The starting design is a 65-residue minibinder directed at an unannotated protein from an Actinomycetota bacterium, possibly a single domain of that protein. All structures and binding effects described here are model predictions, not experimental findings.

Target: MLKNSRGSIVNMSSVNGLVSEPFLSVYSASKGAIVMLTRGIALDYAKLGIRCNAICPGWVDTPINHAHAKMLGGLDHVYSTISSFQPIGRPGSSREIAHLVLFLASDESSFMTGSIVSADGGMTAQ

Starting design: SDFVIIQFIDSDDPDVSQELFKEIAAGMIDVLASRADDDSEYDVVVDDDGNIYIYVDGKVYVITP

Structure prediction before any mutation:
């Protein structure tokens, strides 16, 4: 058994790699490419004990998304309507995404490879 | 020991994507620190290309912009 060939690759995609949105066609194309790259790397490296998975975050509360909120009517508007596009009813946090990254990086996810994991408060389940 | 690579595979210019990258990396450091014993060794190094290396008790997490 190859004990020292193990590794984990976690690629950061987006909910927009799974579903597009108005005015985000190029962005969505780039995030969709990460989804398929993840699957390809997973297949190519599975026999070497290297796993490859992707995360598709939803709307996460970061300084960057505060700047983008003006395209969506401002930060107050996004927060006031967030349950209409993110059923959990709030933004995610960077720490919540970090927990998922670390899970996928750890041996606790040893049977996961080629997985595209949404972390989006239910956004893409509807 | 095994290693971990986290890839953002995105524009690495000084715009919006860089801030998310840094926030998630900081969250990872915070979570790893909360799981560690007081005697745990870890270090964080950033290279000239913006890659972040988190060393925790002999394991390395490489986070690329």
């Amino acid at each position: 058994m190859l004990k020292n060939s193990r590794g984990s690759i976690v690629n950061m995609s987006s909910v927009n790699g799974l579903v597009s949105e108005p005015f985000l066609s190029v962005y969505s194309a780039s995030k969709g490419a990460i989804v398929m790259l993840t699957r390809g790397i997973a297949l190519d490296y599975a026999k070497l004990g290297i796993r490859c998975n992707a995360i598709c975050p939803g709307w996460v509360d970061t300084p960057i998304n505060h700047a983008h909120a003006k395209m969506l009517g401002g930060l107050d508007h996004v927060y006031s309507t967030i349950s209409s596009f993110q059923p959990i009813g709030r933004p995610g946090s960077s720490r919540e995404i970090a927990h998922l990254v670390l899970f996928l990086a750890s041996d606790e996810s040893s049977f996961m490879t080629g997985s595209i994991v949404s972390a989006d408060g239910g956004m893409t389940a509807q | 020991s095994d290693f971990v690579i986290i890839q953002f595979i995105d524009s690495d210019d000084p715009d919006v994507s860089q801030e998310l990258f840094k926030e998630i990396a900081a969250g990872m450091i915070d979570v790893l620190a909360s799981r560690a014993d007081d005697d745990s060794e870890y270090d964080v190094v950033v290279d000239d290309d913006g890659n972040i290396y988190i060393y925790v008790d002999g394991k390395v997490y490489v986070i690329t912009p």

The binder's first strand runs alongside a target strand, with F3, I5 and Q7 making backbone hydrogen bonds to target S8, V10 and M12. Its first helix lies across a target helix, where I24, M28, V31 and L32 cover a largely hydrophobic surface including target I97, A98, V101 and L102. Salt bridges join binder D10 to target K31 and binder D30 to target R95. This design is the first running best. Below, residues belong to the binder unless marked as the target's.

## Trial 1: E23K+M28P

If E23K+M28P were made, binding would probably be severely compromised. In the starting helix, E23 rests against target P63, and M28 reaches target A98, V101 and L102. The variant cannot be placed reliably on the target. Proline lacks a backbone NH and tends to break helices, making M28P the likelier culprit, although the charge reversal at 23 is not tested separately. Neither edit is kept.

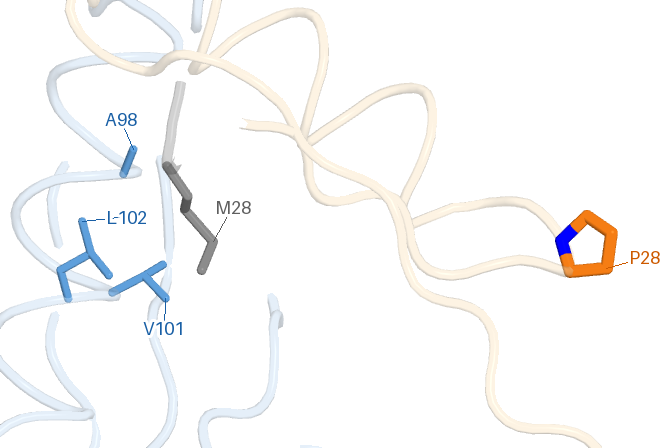
M28P near target A98, V101 and L102, with the variant laid onto the earlier pose (old side chain gray, new one orange, target residues blue). Each close-up shows one of several predicted models, with close polar atoms joined by dashes; the text follows the consensus of the predictions, so the two can differ.

## Trial 2: I5V+Y61A

The I5V+Y61A variant is predicted to lose a great deal of strength against the running best. I5 pairs through its backbone with target S8 and V10, while Y61, on the fourth strand, leans on target L102. No trustworthy binding pose emerges. Valine can make the same backbone bonds, so losing the tyrosine ring is a plausible cause, though both edits remove bulk. The starting design stays.

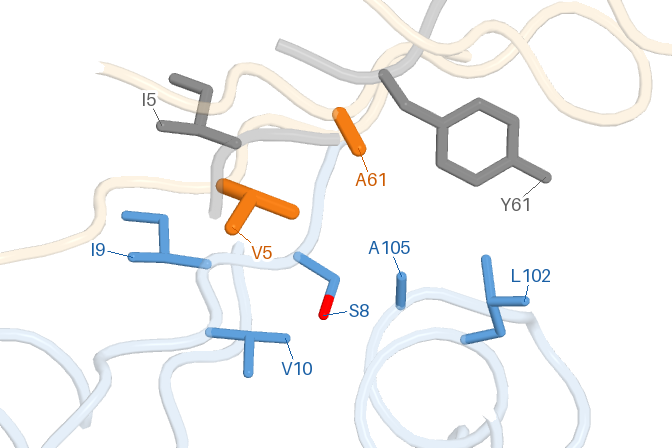
I5V and Y61A with target S8, I9, V10, L102 and A105.

## Trial 3: F3W+V16A+L20F

F3W+V16A+L20F is expected to leave affinity about where it is. W3 keeps the backbone bond to target S8 and adds contacts with target L2, R6, G7 and I50, plus hydrogen bonds to target S5 and R6. In the helix, A16 still touches target I64. Where L20 only grazes target T62, F20 meets target M12, P57, V60 and T62. These extra contacts bring no net gain, for reasons the structure leaves unclear, and the edits are set aside.

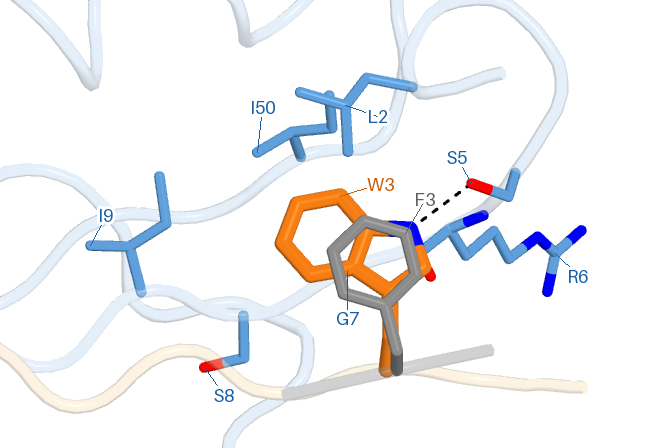
F3W among target L2, S5, R6, G7, S8, I9 and I50.

## Trial 4: I9L+L32D

For I9L+L32D, predicted affinity goes sharply down. Loop residue I9 sits against target I34, and helix residue L32 against target L102, but the variant finds no dependable pose. The first swap is conservative. The second puts a charge beside a hydrophobic side chain, where shedding water is costly, and probably does more harm. Both are dropped.

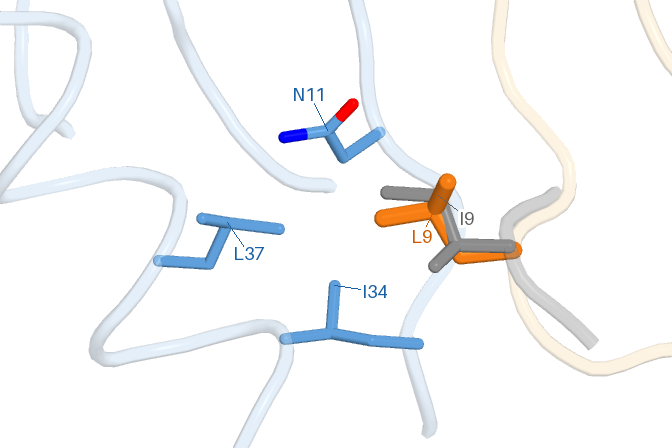
I9L with target N11, I34 and L37.

## Trial 5: D10N+I24Q

With D10N+I24Q, binding would probably be weakened. Neutral N10 loses the loop's salt bridge to target K31 and finds no lasting replacement. Q24 still touches target I97, but offers a polar amide to a hydrocarbon surface. Either change could explain the loss, which a new contact between L20 and target I64 does not offset. The running best is unchanged.

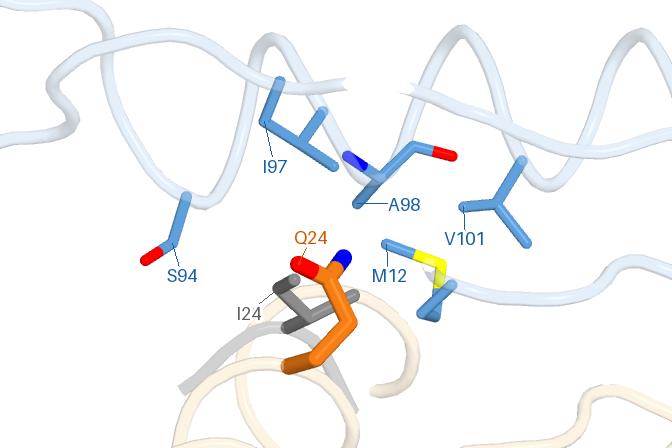
I24Q with target M12, S94, I97, A98 and V101.

## Trial 6: V16L+D30L

The modelled interaction of V16L+D30L loses strength against the running best. The longer L16 gives up valine's contact with target I64 and only brushes target Y27. L30 cannot pair with the charge of target R95 as aspartate does, and hardly reaches it. Added hydrophobic bulk seems of little use without a surface to lie against, and neither edit goes forward.

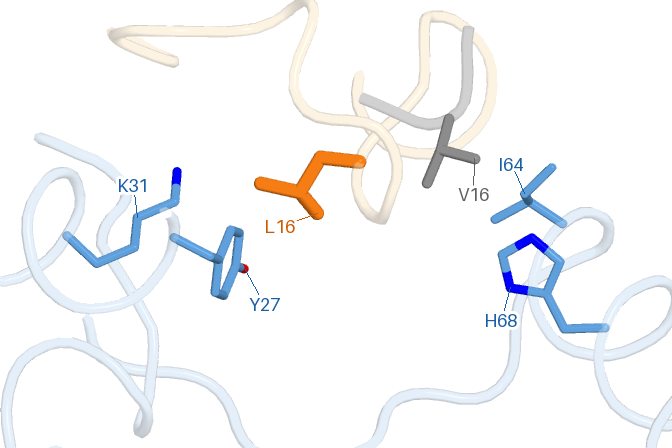
V16L with target Y27, K31, I64 and H68.

## Trial 7: F3W+G27E

F3W+G27E is expected to raise affinity. The large ring system of W3 spreads over target M1, R6, G7, I9 and I50, and the residue hydrogen-bonds to target S5. G27, with no side chain, scarcely meets target A98, whereas E27 lies against target S94 and R95 and forms a salt bridge with the arginine. Glutamate also suits a helix better than glycine. Since F3W brings no net gain in trial 3, G27E may matter more, but different companion edits cloud that comparison. This variant becomes the running best.

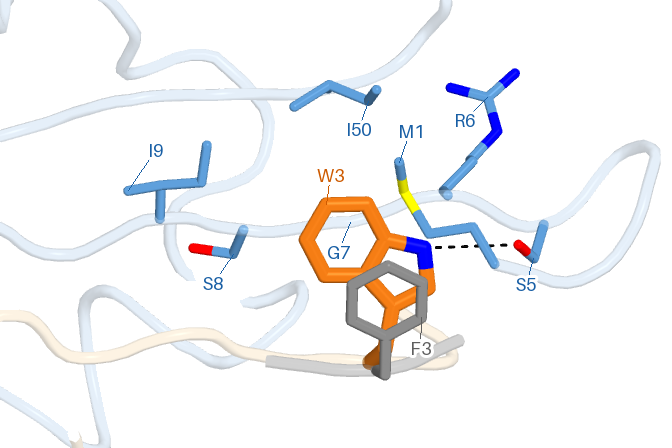
F3W with target M1, S5, R6, G7, S8, I9 and I50.

## Trial 8: E19D+I24V

Predicted affinity goes up with E19D+I24V. Both edits shorten a helix side chain by one carbon. D19 retains the contacts with target P63 and I64 and gains a hydrogen bond to the backbone of target I64. V24 lets go of target S94 but stays on target I97 and A98, remaining hydrophobic, unlike the earlier glutamine. The new hydrogen bond and a snugger fit may both contribute. The pair is carried forward.

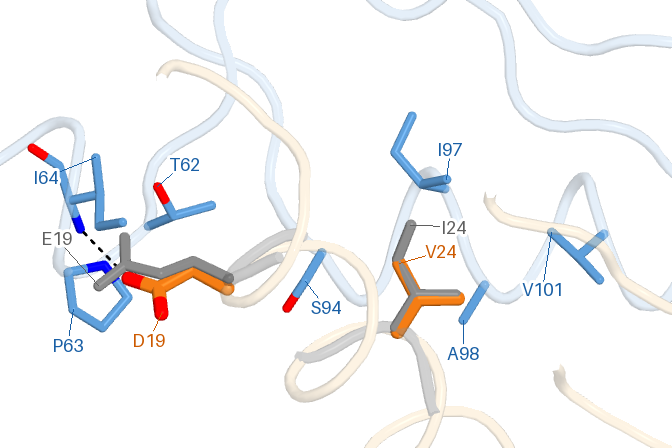
E19D and I24V with target T62, P63, I64, S94, I97, A98 and V101.

## Trial 9: W3E+V31Y

Making W3E+V31Y would probably impair binding. E3 still pairs with the backbone of target S8, but of tryptophan's broad footprint only target L2 remains. Y31 keeps target L102 and loses target H99, suggesting that a ring fits poorly here. The salt bridge from D30 to target R95 also disappears, as do the contacts of S1. The variant is discarded.

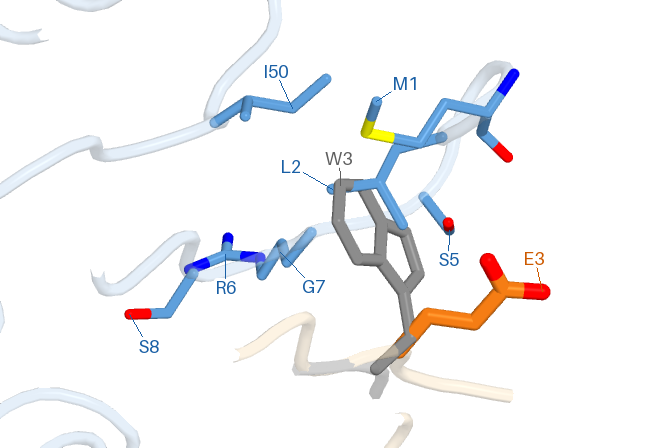
W3E with target M1, L2, S5, R6, G7, S8 and I50.

## Trial 10: W3Y+I6E+Q7N

The W3Y+I6E+Q7N variant is computed to bind far more weakly than the running best. All three edits fall on the pairing strand, where W3 covers the region around target G7, I6 touches target V10 and V101, and Q7 hydrogen-bonds to target N11. The variant's position on the target is too uncertain to interpret. A charge between two valines makes I6E the leading suspect, though this trial cannot separate the edits. None is retained.

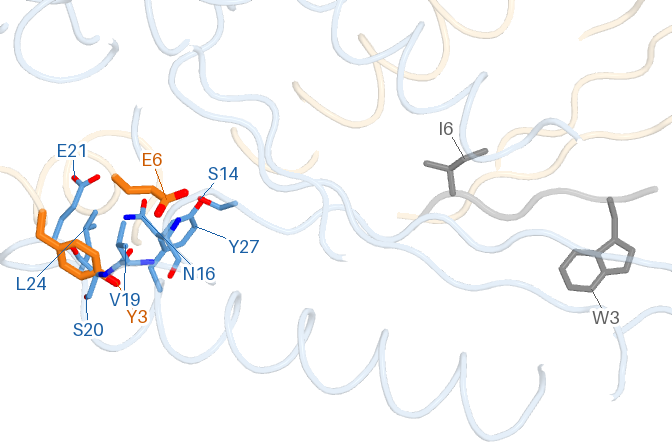
W3Y and I6E, with the variant laid onto the earlier pose and target S14, N16, V19, S20, E21, L24 and Y27 drawn.

## Trial 11: D13F+Y61H

D13F+Y61H is expected to lower affinity. In the running best, loop residue D13 touches target Y27 and forms a salt bridge with target K31. F13 trades that bridge for contact with target L24. The smaller, more polar H61 only skims target L102 and A105. As in trial 2, shrinking Y61 accompanies a loss, which hints that its full ring matters. The running best stands.

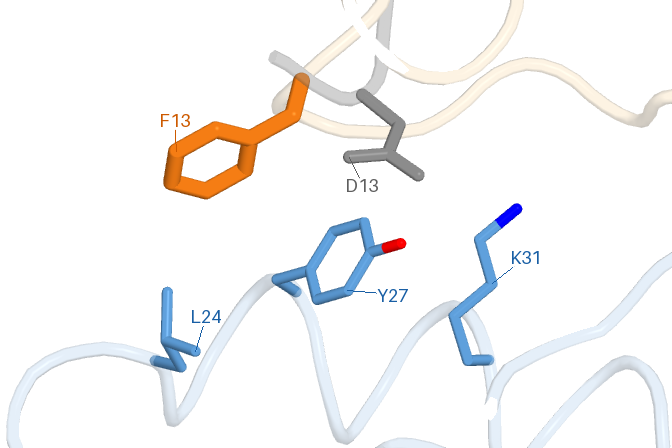
D13F with target L24, Y27 and K31.

## Trial 12: W3Y+R35Y

For W3Y+R35Y, predicted affinity goes down. Y3 makes backbone bonds to target R6 and S8 but loses tryptophan's side-chain packing, so being aromatic is apparently not enough. Position 35 is marginal either way: arginine lightly touches target H99 and L102, and tyrosine only the histidine. That points toward W3Y as the main cost. Both edits are left behind.

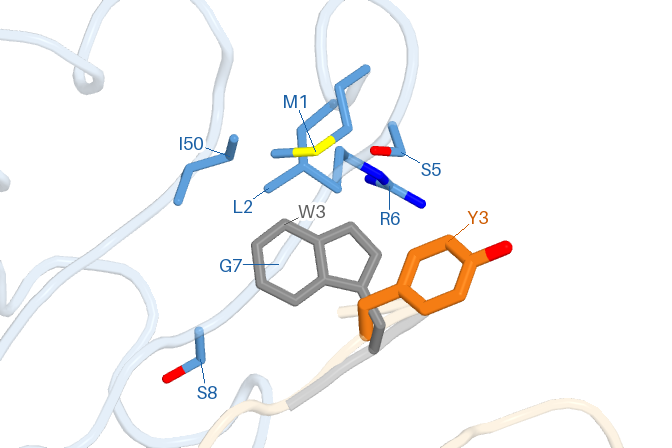
W3Y with target M1, L2, S5, R6, G7, S8 and I50.

## Trial 13: V4I+E27H

If V4I+E27H were introduced, binding would probably suffer. I4 meets target A105 just as valine does. H27 stays against target S94 and R95 and hydrogen-bonds to the serine, but the salt bridge is gone. A mostly neutral ring seems a poor substitute for an acid beside arginine, although lost contacts at S1 and W3 may also count. The edits are not adopted.

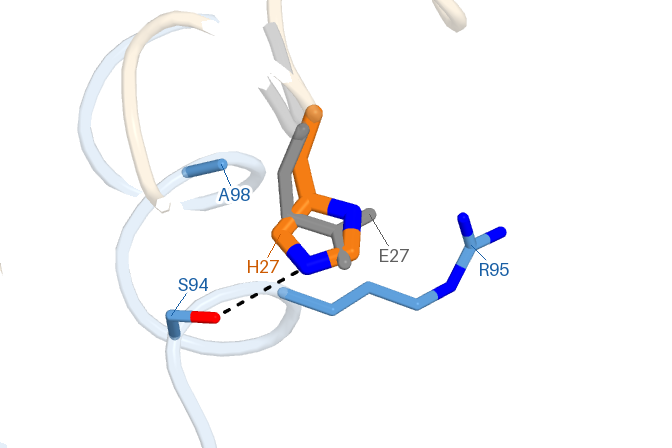
E27H with target S94, R95 and A98.

## Trial 14: I9P+V31I+S34E

The I9P+V31I+S34E variant is predicted to gain strength over the running best. P9 keeps the contact with target I34, loses that with target N11, and may stiffen its loop. I31 extends valine's reach from target H99 and L102 to target R95 and A98 as well. S34 has no stable partner, whereas E34 forms a salt bridge with target R95 as the one from D30 disappears. Nearby, S11 and D12 now meet target Y27. The gain cannot be assigned to one edit, and all three enter the running best.

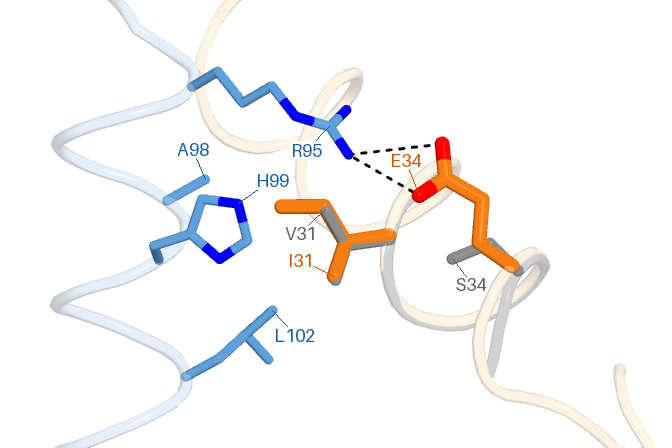
V31I and S34E with target R95, A98, H99 and L102.

## Trial 15: I6V+F21M

I6V+F21M is expected to increase affinity. V6 touches target V10 and V101, just as isoleucine does, and helix position 21 makes no persistent contact with the target before or after. The contacts therefore do not explain the gain, though subtler packing within the binder might. This variant takes over as the running best.

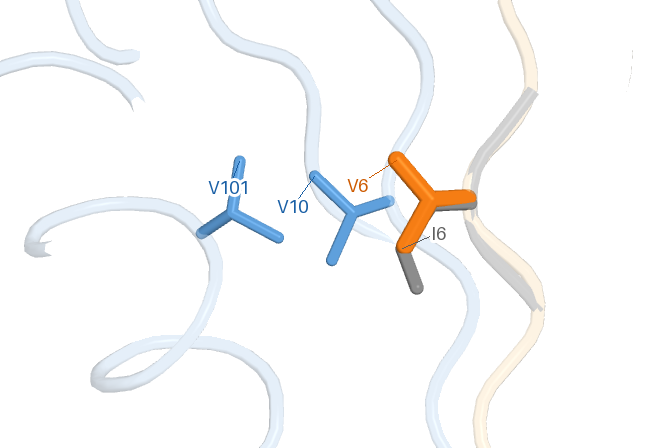
I6V with target V10 and V101.

## Trial 16: Q7N+V16A

Predicted affinity stays essentially flat with Q7N+V16A. N7 preserves the backbone bonds to target V10 and M12 and the hydrogen bond to target N11, now also nestling against that residue. Position 16 only grazes the target by this stage, so alanine gives up little. This tolerance suggests Q7N was not the main problem in trial 10. The running best is retained.

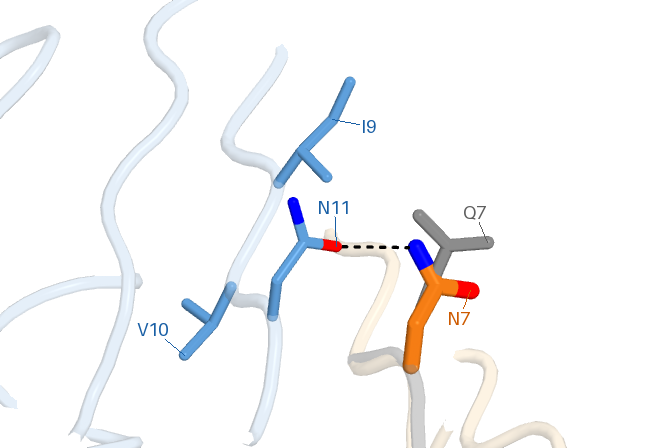
Q7N with target I9, V10 and N11.

## Trial 17: Q7N+D57E

With Q7N+D57E, binding would probably be much the same. N7 again reproduces glutamine's hydrogen bonds, and loop position 57 keeps its charge and has no regular partner on the target. Neither edit is carried forward.

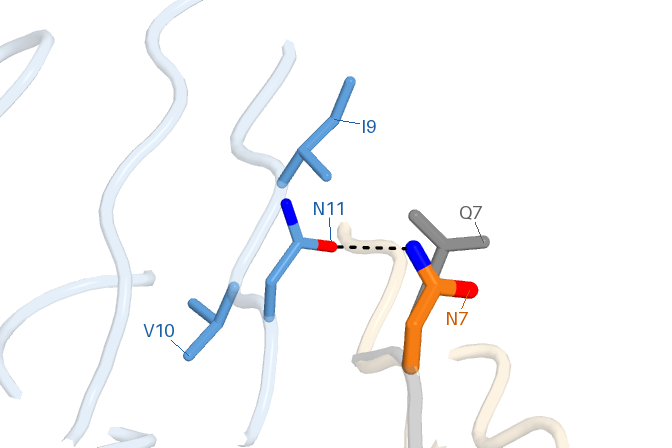
Q7N beside target I9, V10 and N11.

## What the target wants

The best design overall comes from trial 15 and is predicted to bind far better than the start, in a confidently modelled pose. It carries F3W+I6V+I9P+E19D+F21M+I24V+G27E+V31I+S34E.

Final design: SDWVIVQFPDSDDPDVSQDLMKEVAAEMIDILAERADDDSEYDVVVDDDGNIYIYVDGKVYVITP

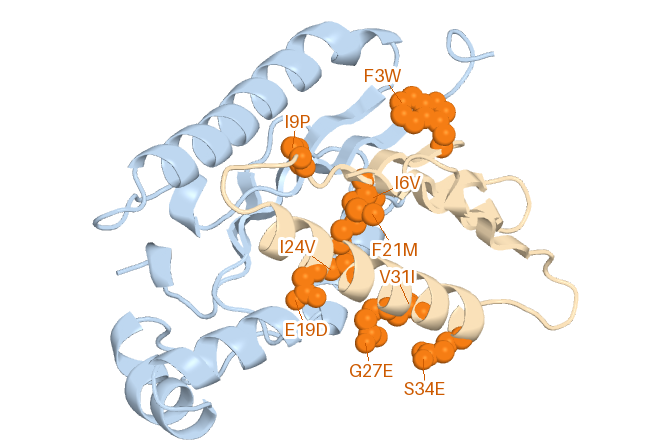
The final complex, with the target pale blue, the binder pale orange and side chains that differ from the start as orange spheres.

The predictions favor a binder strand paired with target R6 through M12. It carries tryptophan at 3, a small branched hydrophobic residue at 6 against target V10 and V101, and either glutamine or asparagine at 7 for target N11.

On the helix, they favor aliphatic side chains at 24, 28, 31 and 32, covering the surface from target I97 to L102, with Y61 alongside. At the edges, they favor glutamates at 27 and 34 for target R95, and aspartate at 19 for the backbone of target I64.

Because edits come in groups, the warnings are inferences. The predictions argue against proline at 28, charged or polar groups at 6, 24 and 32, a large ring at 31, smaller replacements for W3 or Y61, and removing an acid that pairs with target K31 or R95 without supplying another.